Scientist: The target is a DUF3467 domain-containing protein from a Chloroflexota bacterium, possibly just one domain of it. The site spans strands, loops and a helix, and the binder is an antibody Fv.

Target sequence: MEADPELITIVEGPPPEFRTVNDEWMYSLLDSARPFFISLCQVRSLKGQILMERCQRTWHAQRSIHLDFPTMSGLRKQLEIVAAKYEALPEGDLLNLWVRHQPQDIQDNMPRRADEDEA

Starting design: VH: QVQLVQSGAEVKKPGASVKVSCKASGYTGTDYEVSWVRQAPGQGIEWMGWILLYNGRTNYAQKVQGRVTMTTDRSTSTAYMDLRSLRSDDTAVYYCARDNKPENTISKFFDAMAVWGQGTTVTVSS VL: DVVMTQSPLSLPVTLGQPASISCRSSQSLLDRFGYIDLNWFQQRPGQSPRRLIYKVSTRDSGVPDRFSGSGSGTDFTLKISRVEAEDVGFYYCMQMLNLRGTFGGGTKVEIK

Computed backbone of the complex, before any changes:
């Protein structure tokens, strides 16, 4: 029947920070019947290739996979991963995860804005 | 519980090669790295490199670059370290070690060497 | 290459007394993500090394709470609050900045 969602779990390190995708085409999604945002989370992981490939297999099977992460308050949340890209770098590997969410879902995980952003 | 079992002691002449194996039991996943270190008699520990079991990606210490090849056999959960052109100062106990983190998790730290093999003595003498 | 320098090289201690081992790196171990991969290993006589502490201060599973790690940047310390007979052996720090490891030279802990 229904199965538990597939998860990728952040088990150590600080809560992830998200950056919302601001590309022009994303504004069309905000005008949809059920609007949402896409935000990027970048994490270091030597296992990033395996995790990206697991995302790909899960999507191929027409199932969703979610990022399980701590908020700054310590409560855990899960957001659907809609894209993934792995990059091997000399200073440490990088896994890029794009998540689908509502505005309030990542409020506790946004980077602090500088005062200049007010201008 | 993960255990690492290494191959037996080796005696070699200068110029030969040695291949040490490191077999994992108790965990059959392919998502971990195996690190190799060595310890010469009466000396400290020297890092040699690591290999990812999943795809065979390696990173070698500069001192052994060009003489070492690390490989894996995913079907048997075994990692190998092959050291060529042996010299007397390669006499050491060789250890493998690996992480023990669950599959499908992210740790933002490089979390290697949680579990260690018993060591393999390699003696290089004329 | 990051060079790890330990002190002292030899540390005789009295049972029940504290012990402190210092490790210094030739460059900051802080990576671009704000993390430090600094580890401590114990090697008892005749045994394989055993990880005690990882990410500077996190004790590994089964490690007694008398072991603690601290430090930042280039200076790191392993402390044993009350040395027991089973703590005899060699202790090594190890860093993994940029996925390339180096060990300190080691510290021999022995009972007076």
């Amino acid at each position: 029947m229904e199965a538990d969602p597939e998860l990728i779990t952040i088990v150590e390190g600080p809560p992830p920070e998200f950056r919302t995708v601001n590309d022009e085409w994303m504004y069309s999604l905000l005008d949809s019947a059920r609007p949402f945002f896409i935000s990027l989370c970048q994490v270091r992981s030597l296992k990033g290739q395996i995790l990206m490939e697991r995302c790909q297999r899960t999507w191929h099977a027409q199932r969703s996979i979610h990022l399980d992460f701590p908020t700054m308050s310590g409560l855990r949340k899960q957001l659907e991963i809609v894209a993934a890209k792995y990059e091997a770098l000399p200073e440490g590997d990088l896994l890029n995860l794009w998540v689908r969410h509502q505005p309030q879902d990542i409020q506790d995980n946004m980077p602090r804005r500088a005062d200049e952003d007010e201008a | 519980q993960v255990q690492l079992v290494q191959s037996g002691a080796e005696v070699k002449k200068p110029g030969a090669s040695v291949k040490v194996s490191c077999k994992a039991s108790g965990y059959t996943g392919t998502d971990y790295e195996v690190s190799w270190v060595r310890q010469a008699p009466g000396q400290g520990i020297e890092w040699m490199g690591w290999i990812l079991l999943y795809n065979g990606r390696t990173n070698y210490a500069q001192k052994v670059q060009g003489r070492v090849t690390m490989t894996t056999d995913r079907s048997t959960s075994t990692a190998y370290m092959d050291l060529r052109s042996l010299r007397s100062d390669d006499t050491a106990v060789y250890y493998c070690a690996r992480d023990n983190k669950p599959e499908n998790t992210i740790s933002k730290f490089f979390d290697a060497m949680a579990v260690w093999g018993q060591g393999t003595t390699v003696t290089v003498s004329s | 290459d990051v060079v790890m320098t330990q002190s002292p090289l030899s540390l005789p201690v009295t049972l029940g007394q504290p012990a402190s081992i210092s490790c210094r790196s030739s460059q900051s171990l802080l990576d671009r993500f704000g993390y430090i991969d600094l580890n401590w290993f114990q090697q008892r006589p005749g045994q394989s090394p055993r990880r005690l502490i990882y990410k500077v201060s996190t004790r590994d599973s089964g490690v007694p709470d008398r072991f603690s790690g601290s430090g930042s940047g280039t200076d790191f310390t392993l402390k044993i609050s009350r040395v027991e007979a089973e703590d005899v052996g060699f202790y090594y720090c190890m860093q993994m900045l940029n996925l390339r490891g180096t060990f300190g030279g080691g510290t021999k802990v022995e009972i007076k």

How do they meet?

Colleague: All structures and binding outcomes here are computed, not measured. HC and LC mark the antibody's heavy and light chains, unmarked residues are the target's, and numbering is sequential along each chain. HC CDR-H3 pairs with the backbone at T9 and V11, HC CDR-H2 faces L46 and the helix beyond it, and LC reaches E12, R44 and E91.

Scientist: What does F to Q at LC position 33 do?

Colleague: This CDR-L1 phenylalanine rests against R44 and L94. The mutant is predicted to bind more tightly and becomes the incumbent, the design that subsequent mutations build on. Glutamine finds no lasting partner and hydrogen bonds shift elsewhere, so the contacts leave the gain unexplained.

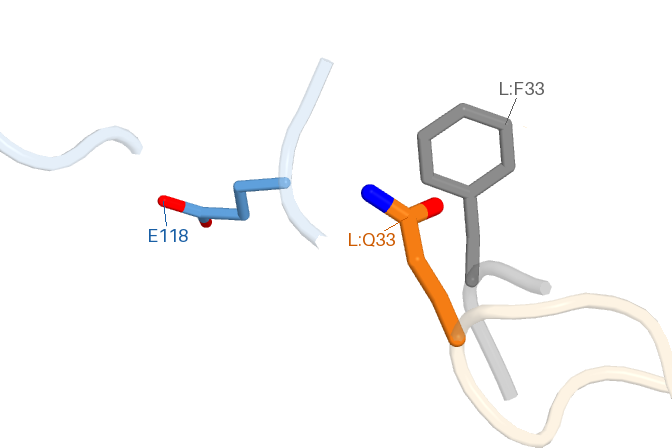
F to Q at LC position 33 with target E118, showing the old side chain in gray, the new in orange and the target in blue. Dashes in these pictures mark polar contacts in a single prediction; the discussion ignores those that don't recur across predictions.

Scientist: And F to V at HC position 110?

Colleague: The ring, in CDR-H3, leans on L46. Predicted binding is far weaker. Valine still reaches L46, but hydrogen bonds to the L7 and E12 backbones disappear, suggesting that the ring's bulk supports the loop.

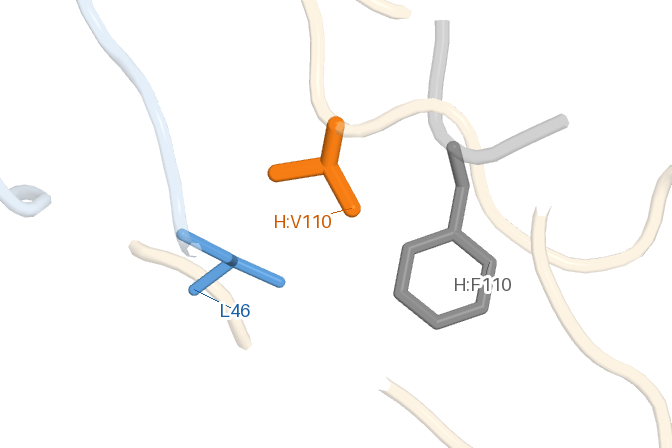
F to V at HC position 110, with target L46.

Scientist: What about L to M at LC position 99?

Colleague: Leucine touches L46 and E91 from CDR-L3. This mutant is predicted to bind more weakly. Methionine keeps both contacts and adds G92, while LC Y35 loses G13. The branched, less flexible leucine may fit better.

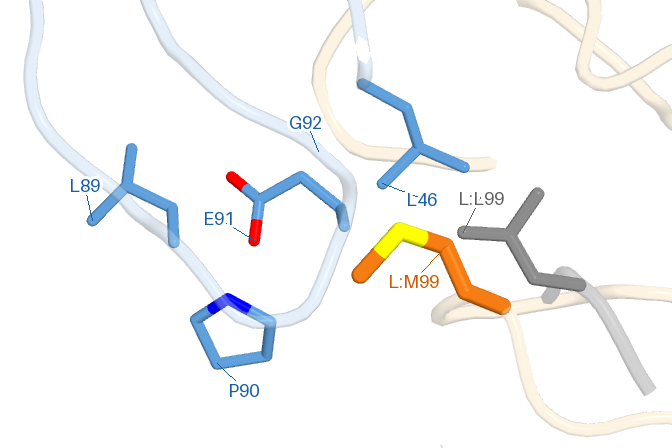
L to M at LC position 99, with target L46, E91 and G92.

Scientist: How does Y to M at HC position 54 fare?

Colleague: The CDR-H2 tyrosine hydrogen-bonds to the L46 backbone and lies against K47, Q49 and I50. Predicted binding hardly changes, so the incumbent stays. Methionine retains Q49 and I50, which may be enough.

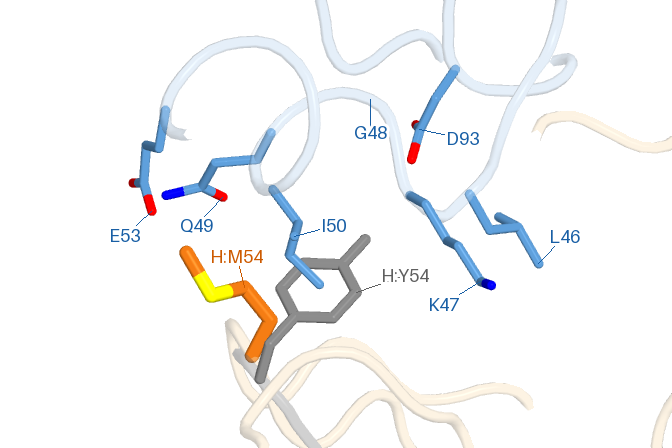
Y to M at HC position 54, with target L46, K47, Q49 and I50.

Scientist: And T to S at HC position 105?

Colleague: Threonine, in CDR-H3, touches V11 and hydrogen-bonds to K47. With serine, predicted binding is weaker. The V11 contact survives, but the bonds to K47 go. Threonine's methyl group probably helps shape this stretch.

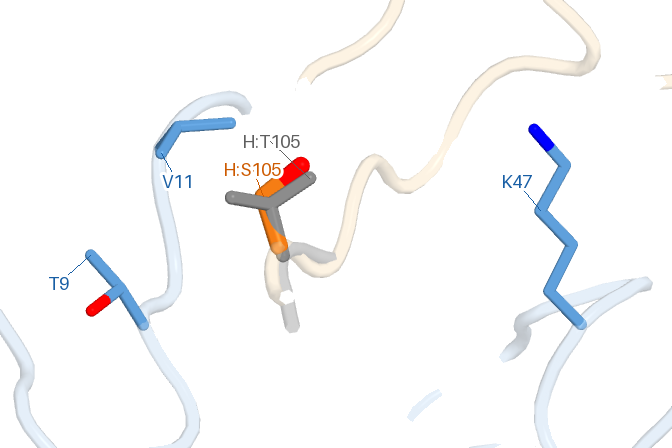
T to S at HC position 105, with target T9, V11 and K47.

Scientist: What happens with K to Q at HC position 108?

Colleague: In the incumbent, this CDR-H3 lysine only pairs backbones with E12. Predicted binding is stronger, and the mutant takes over. Glutamine keeps the pairing, nestles against G13, V43 and R44, and hydrogen-bonds to the P14 and R44 backbones. A neutral amide plausibly suits this spot beside R44 better than a positive charge.

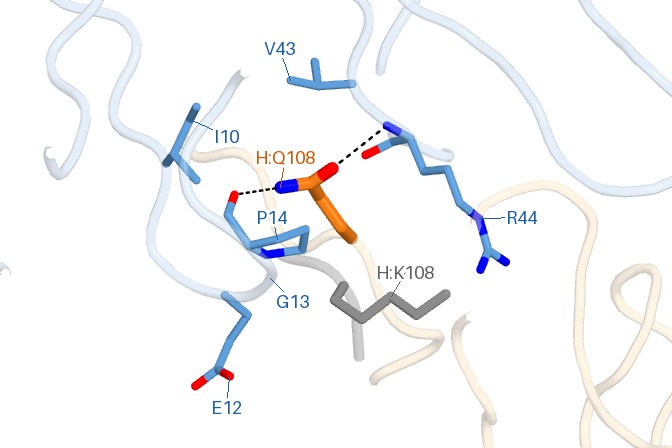
K to Q at HC position 108, with target E12, G13, P14, V43 and R44.

Scientist: And N to F at HC position 104?

Colleague: The asparagine, also in CDR-H3, pairs backbones with T9 and both touches and hydrogen-bonds to R54. Predicted binding is about level, leaving the incumbent in place. Phenylalanine lies against L51 and R54, perhaps making up for the lost hydrogen bonds with nonpolar contact.

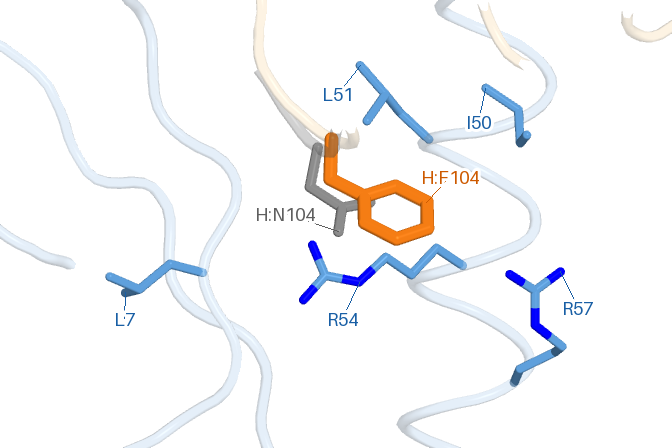
N to F at HC position 104, with target L51 and R54.

Scientist: What about W to V at HC position 50?

Colleague: Tryptophan meets L46 from CDR-H2. The mutant is predicted to bind far more weakly. Valine makes no consistent contact, and the salt bridges from HC R57 to D93 and HC D99 to K47 vanish. The large ring likely both covers L46 and helps position the surrounding residues.

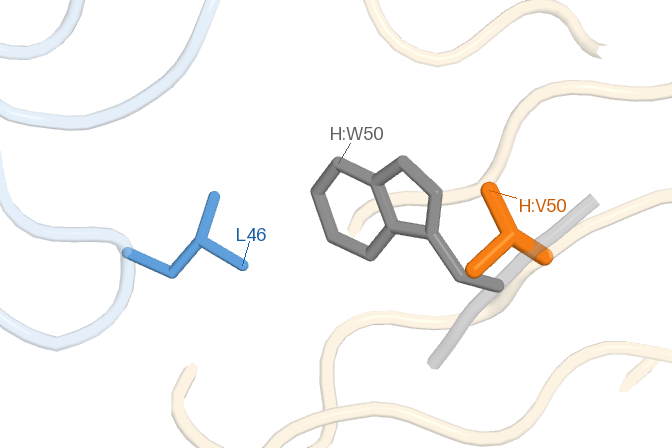
W to V at HC position 50, with target L46.

Scientist: How about E to Y at HC position 33?

Colleague: This CDR-H1 glutamate sits against L46 and K47. Predicted binding is much the same, and the mutation is not kept. Tyrosine holds both contacts and hydrogen-bonds to the L46 backbone, but HC W50 loses L46, which may cancel the benefit.

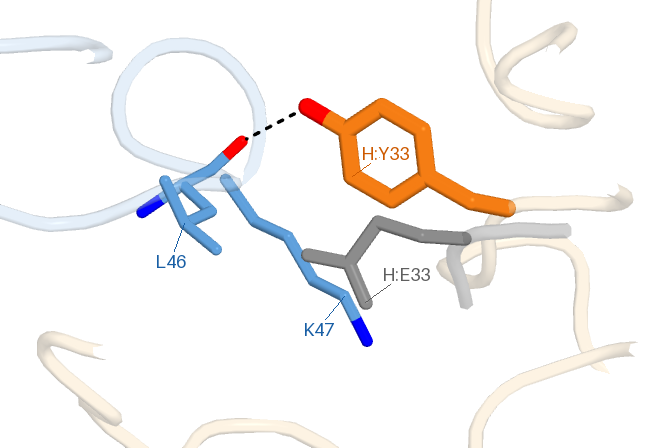
E to Y at HC position 33, with target L46 and K47.

Scientist: And Q to G at HC position 108?

Colleague: Glutamine spans E12, G13 and P14 on one side and V43 and R44 on the other. Without it, predicted binding is weaker. Glycine merely grazes R44 and S45, and the pairing with E12 goes. This suggests that glutamine contributes shape and hydrogen bonds beyond simply being uncharged.

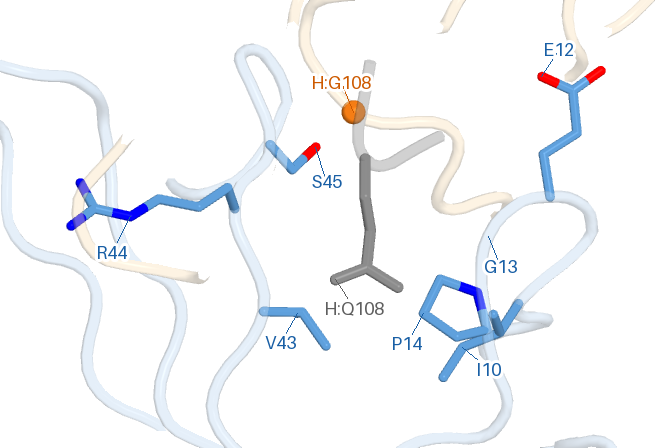
Q to G at HC position 108, with target E12, P14, R44 and S45.

Scientist: What about E to I at HC position 33 together with N to F at HC position 104?

Colleague: The glutamate touches L46 and K47, while the asparagine bonds to T9 and R54. This mutant is predicted to bind more tightly and becomes the incumbent. Isoleucine keeps L46 and K47, and phenylalanine meets I50, L51 and R54. Both plausibly suit this largely nonpolar surface. Phenylalanine alone makes little difference, so isoleucine appears to matter, though it may need its partner.

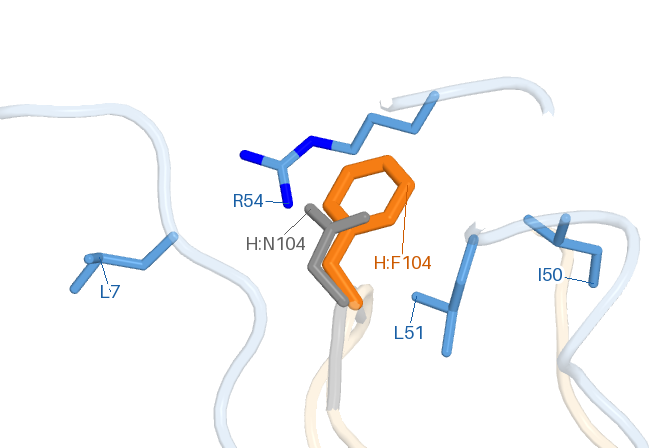
N to F at HC position 104 in the paired mutant, with target I50, L51 and R54.

Scientist: And F to Y at HC position 109?

Colleague: This CDR-H3 ring lies over G13. Predicted binding holds steady, and the incumbent remains. Tyrosine also reaches E12, as does a hydrogen bond from HC S107, but the negative HC D111 comes close to E12, possibly offsetting them.

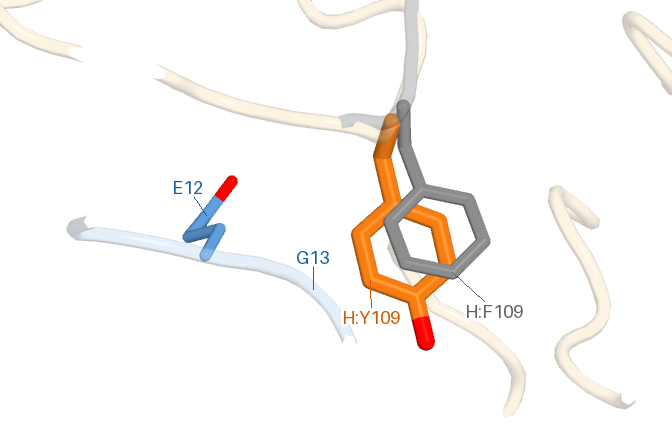
F to Y at HC position 109, with target E12 and G13.

Scientist: What does Y to K at HC position 32 do?

Colleague: The CDR-H1 tyrosine only brushes K47. There is no clear change in predicted binding, so tyrosine stays. Lysine puts a positive charge near K47, perhaps tolerated because this position is peripheral.

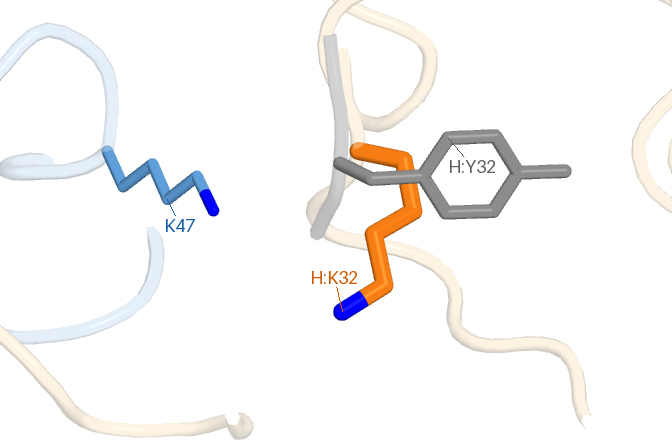
Y to K at HC position 32, with target K47.

Scientist: And N to Y at HC position 55?

Colleague: Asparagine hydrogen-bonds to Q49 from CDR-H2. The mutant is predicted to bind about as tightly and is set aside. Tyrosine rests on Q49 and I50 and hydrogen-bonds to E53, while HC Y54 loses its own bond to E53, apparently an even exchange.

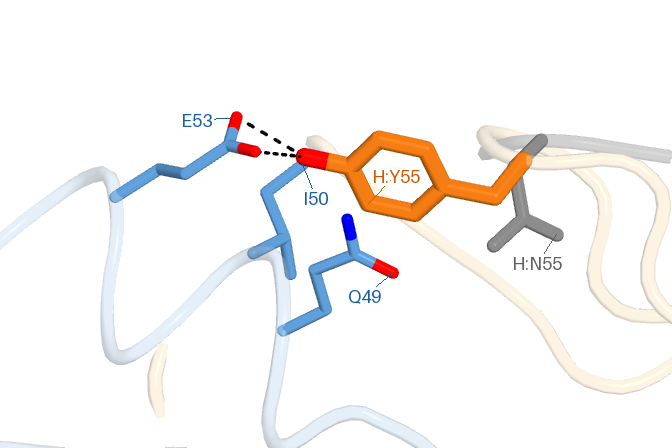
N to Y at HC position 55, with target Q49, I50 and E53.

Scientist: What about T to E at HC position 105 together with Y to I at LC position 54?

Colleague: The threonine touches V11, and the framework tyrosine lies against E12 and hydrogen-bonds to it. Predicted binding is far weaker. Glutamate keeps V11, but isoleucine scarcely reaches E12, HC I33 loses K47 and HC F104 loses L51. Either the missing tyrosine bond or a disturbed CDR-H3 could be responsible, since neither mutation appears alone.

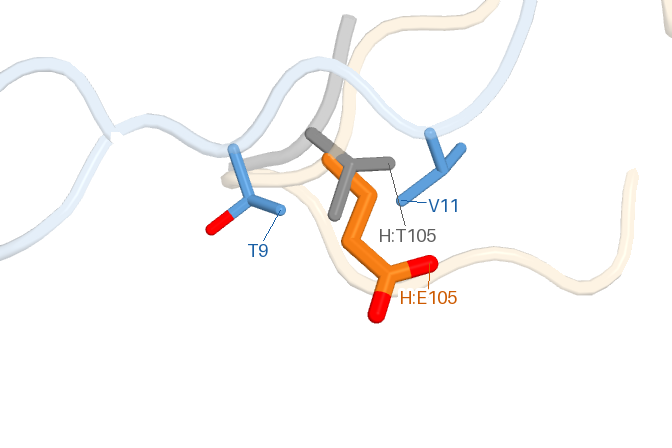
T to E at HC position 105 in the paired mutant, with target T9 and V11.

Scientist: Which design comes out best overall?

Colleague: The incumbent carrying F to Q at LC position 33, K to Q at HC position 108, E to I at HC position 33 and N to F at HC position 104. It is predicted to bind far more tightly than the start, with a confidently modelled interface.

Final design: VH: QVQLVQSGAEVKKPGASVKVSCKASGYTGTDYIVSWVRQAPGQGIEWMGWILLYNGRTNYAQKVQGRVTMTTDRSTSTAYMDLRSLRSDDTAVYYCARDNKPEFTISQFFDAMAVWGQGTTVTVSS VL: DVVMTQSPLSLPVTLGQPASISCRSSQSLLDRQGYIDLNWFQQRPGQSPRRLIYKVSTRDSGVPDRFSGSGSGTDFTLKISRVEAEDVGFYYCMQMLNLRGTFGGGTKVEIK

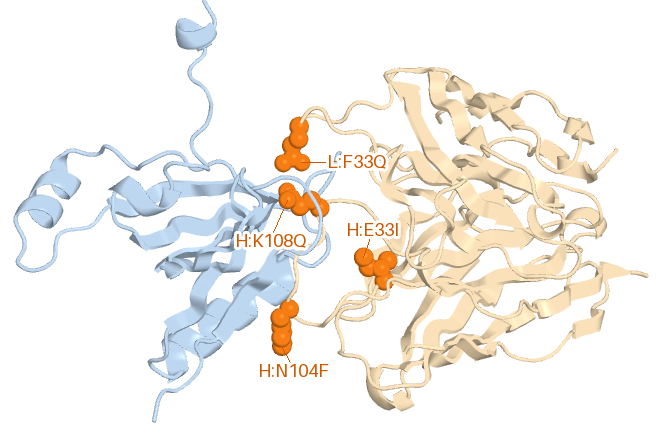
The whole final complex, with the target pale blue, the binder pale orange and side chains that differ from the start as orange spheres.

Scientist: So what does this target want from a binder?

Colleague: The predictions favor a CDR-H3 that pairs with the backbone at T9, V11 and E12, with HC I106 tucked among I8, I10, V43 and L51. They prefer threonine to serine at HC 105, and glutamine's neutral amide to lysine or glycine at HC 108.

Around L46, they favor large aromatics at HC 50 and 110 and leucine at LC 99. Isoleucine at HC 33 with phenylalanine at HC 104 extends that nonpolar cover to the helix, whereas LC 33 does better with glutamine than phenylalanine.

The best model also gives the target's charges partners, though these are not probed individually: HC K101, LC K55 and LC Y54 for E12, HC D99 for K47, and HC R57 for D93. HC 32, 54, 55 and 109 tolerate the mutations tried without gaining from them. Above all, the predictions argue against shrinking the aromatics beside L46, or combining glutamate at HC 105 with isoleucine at LC 54.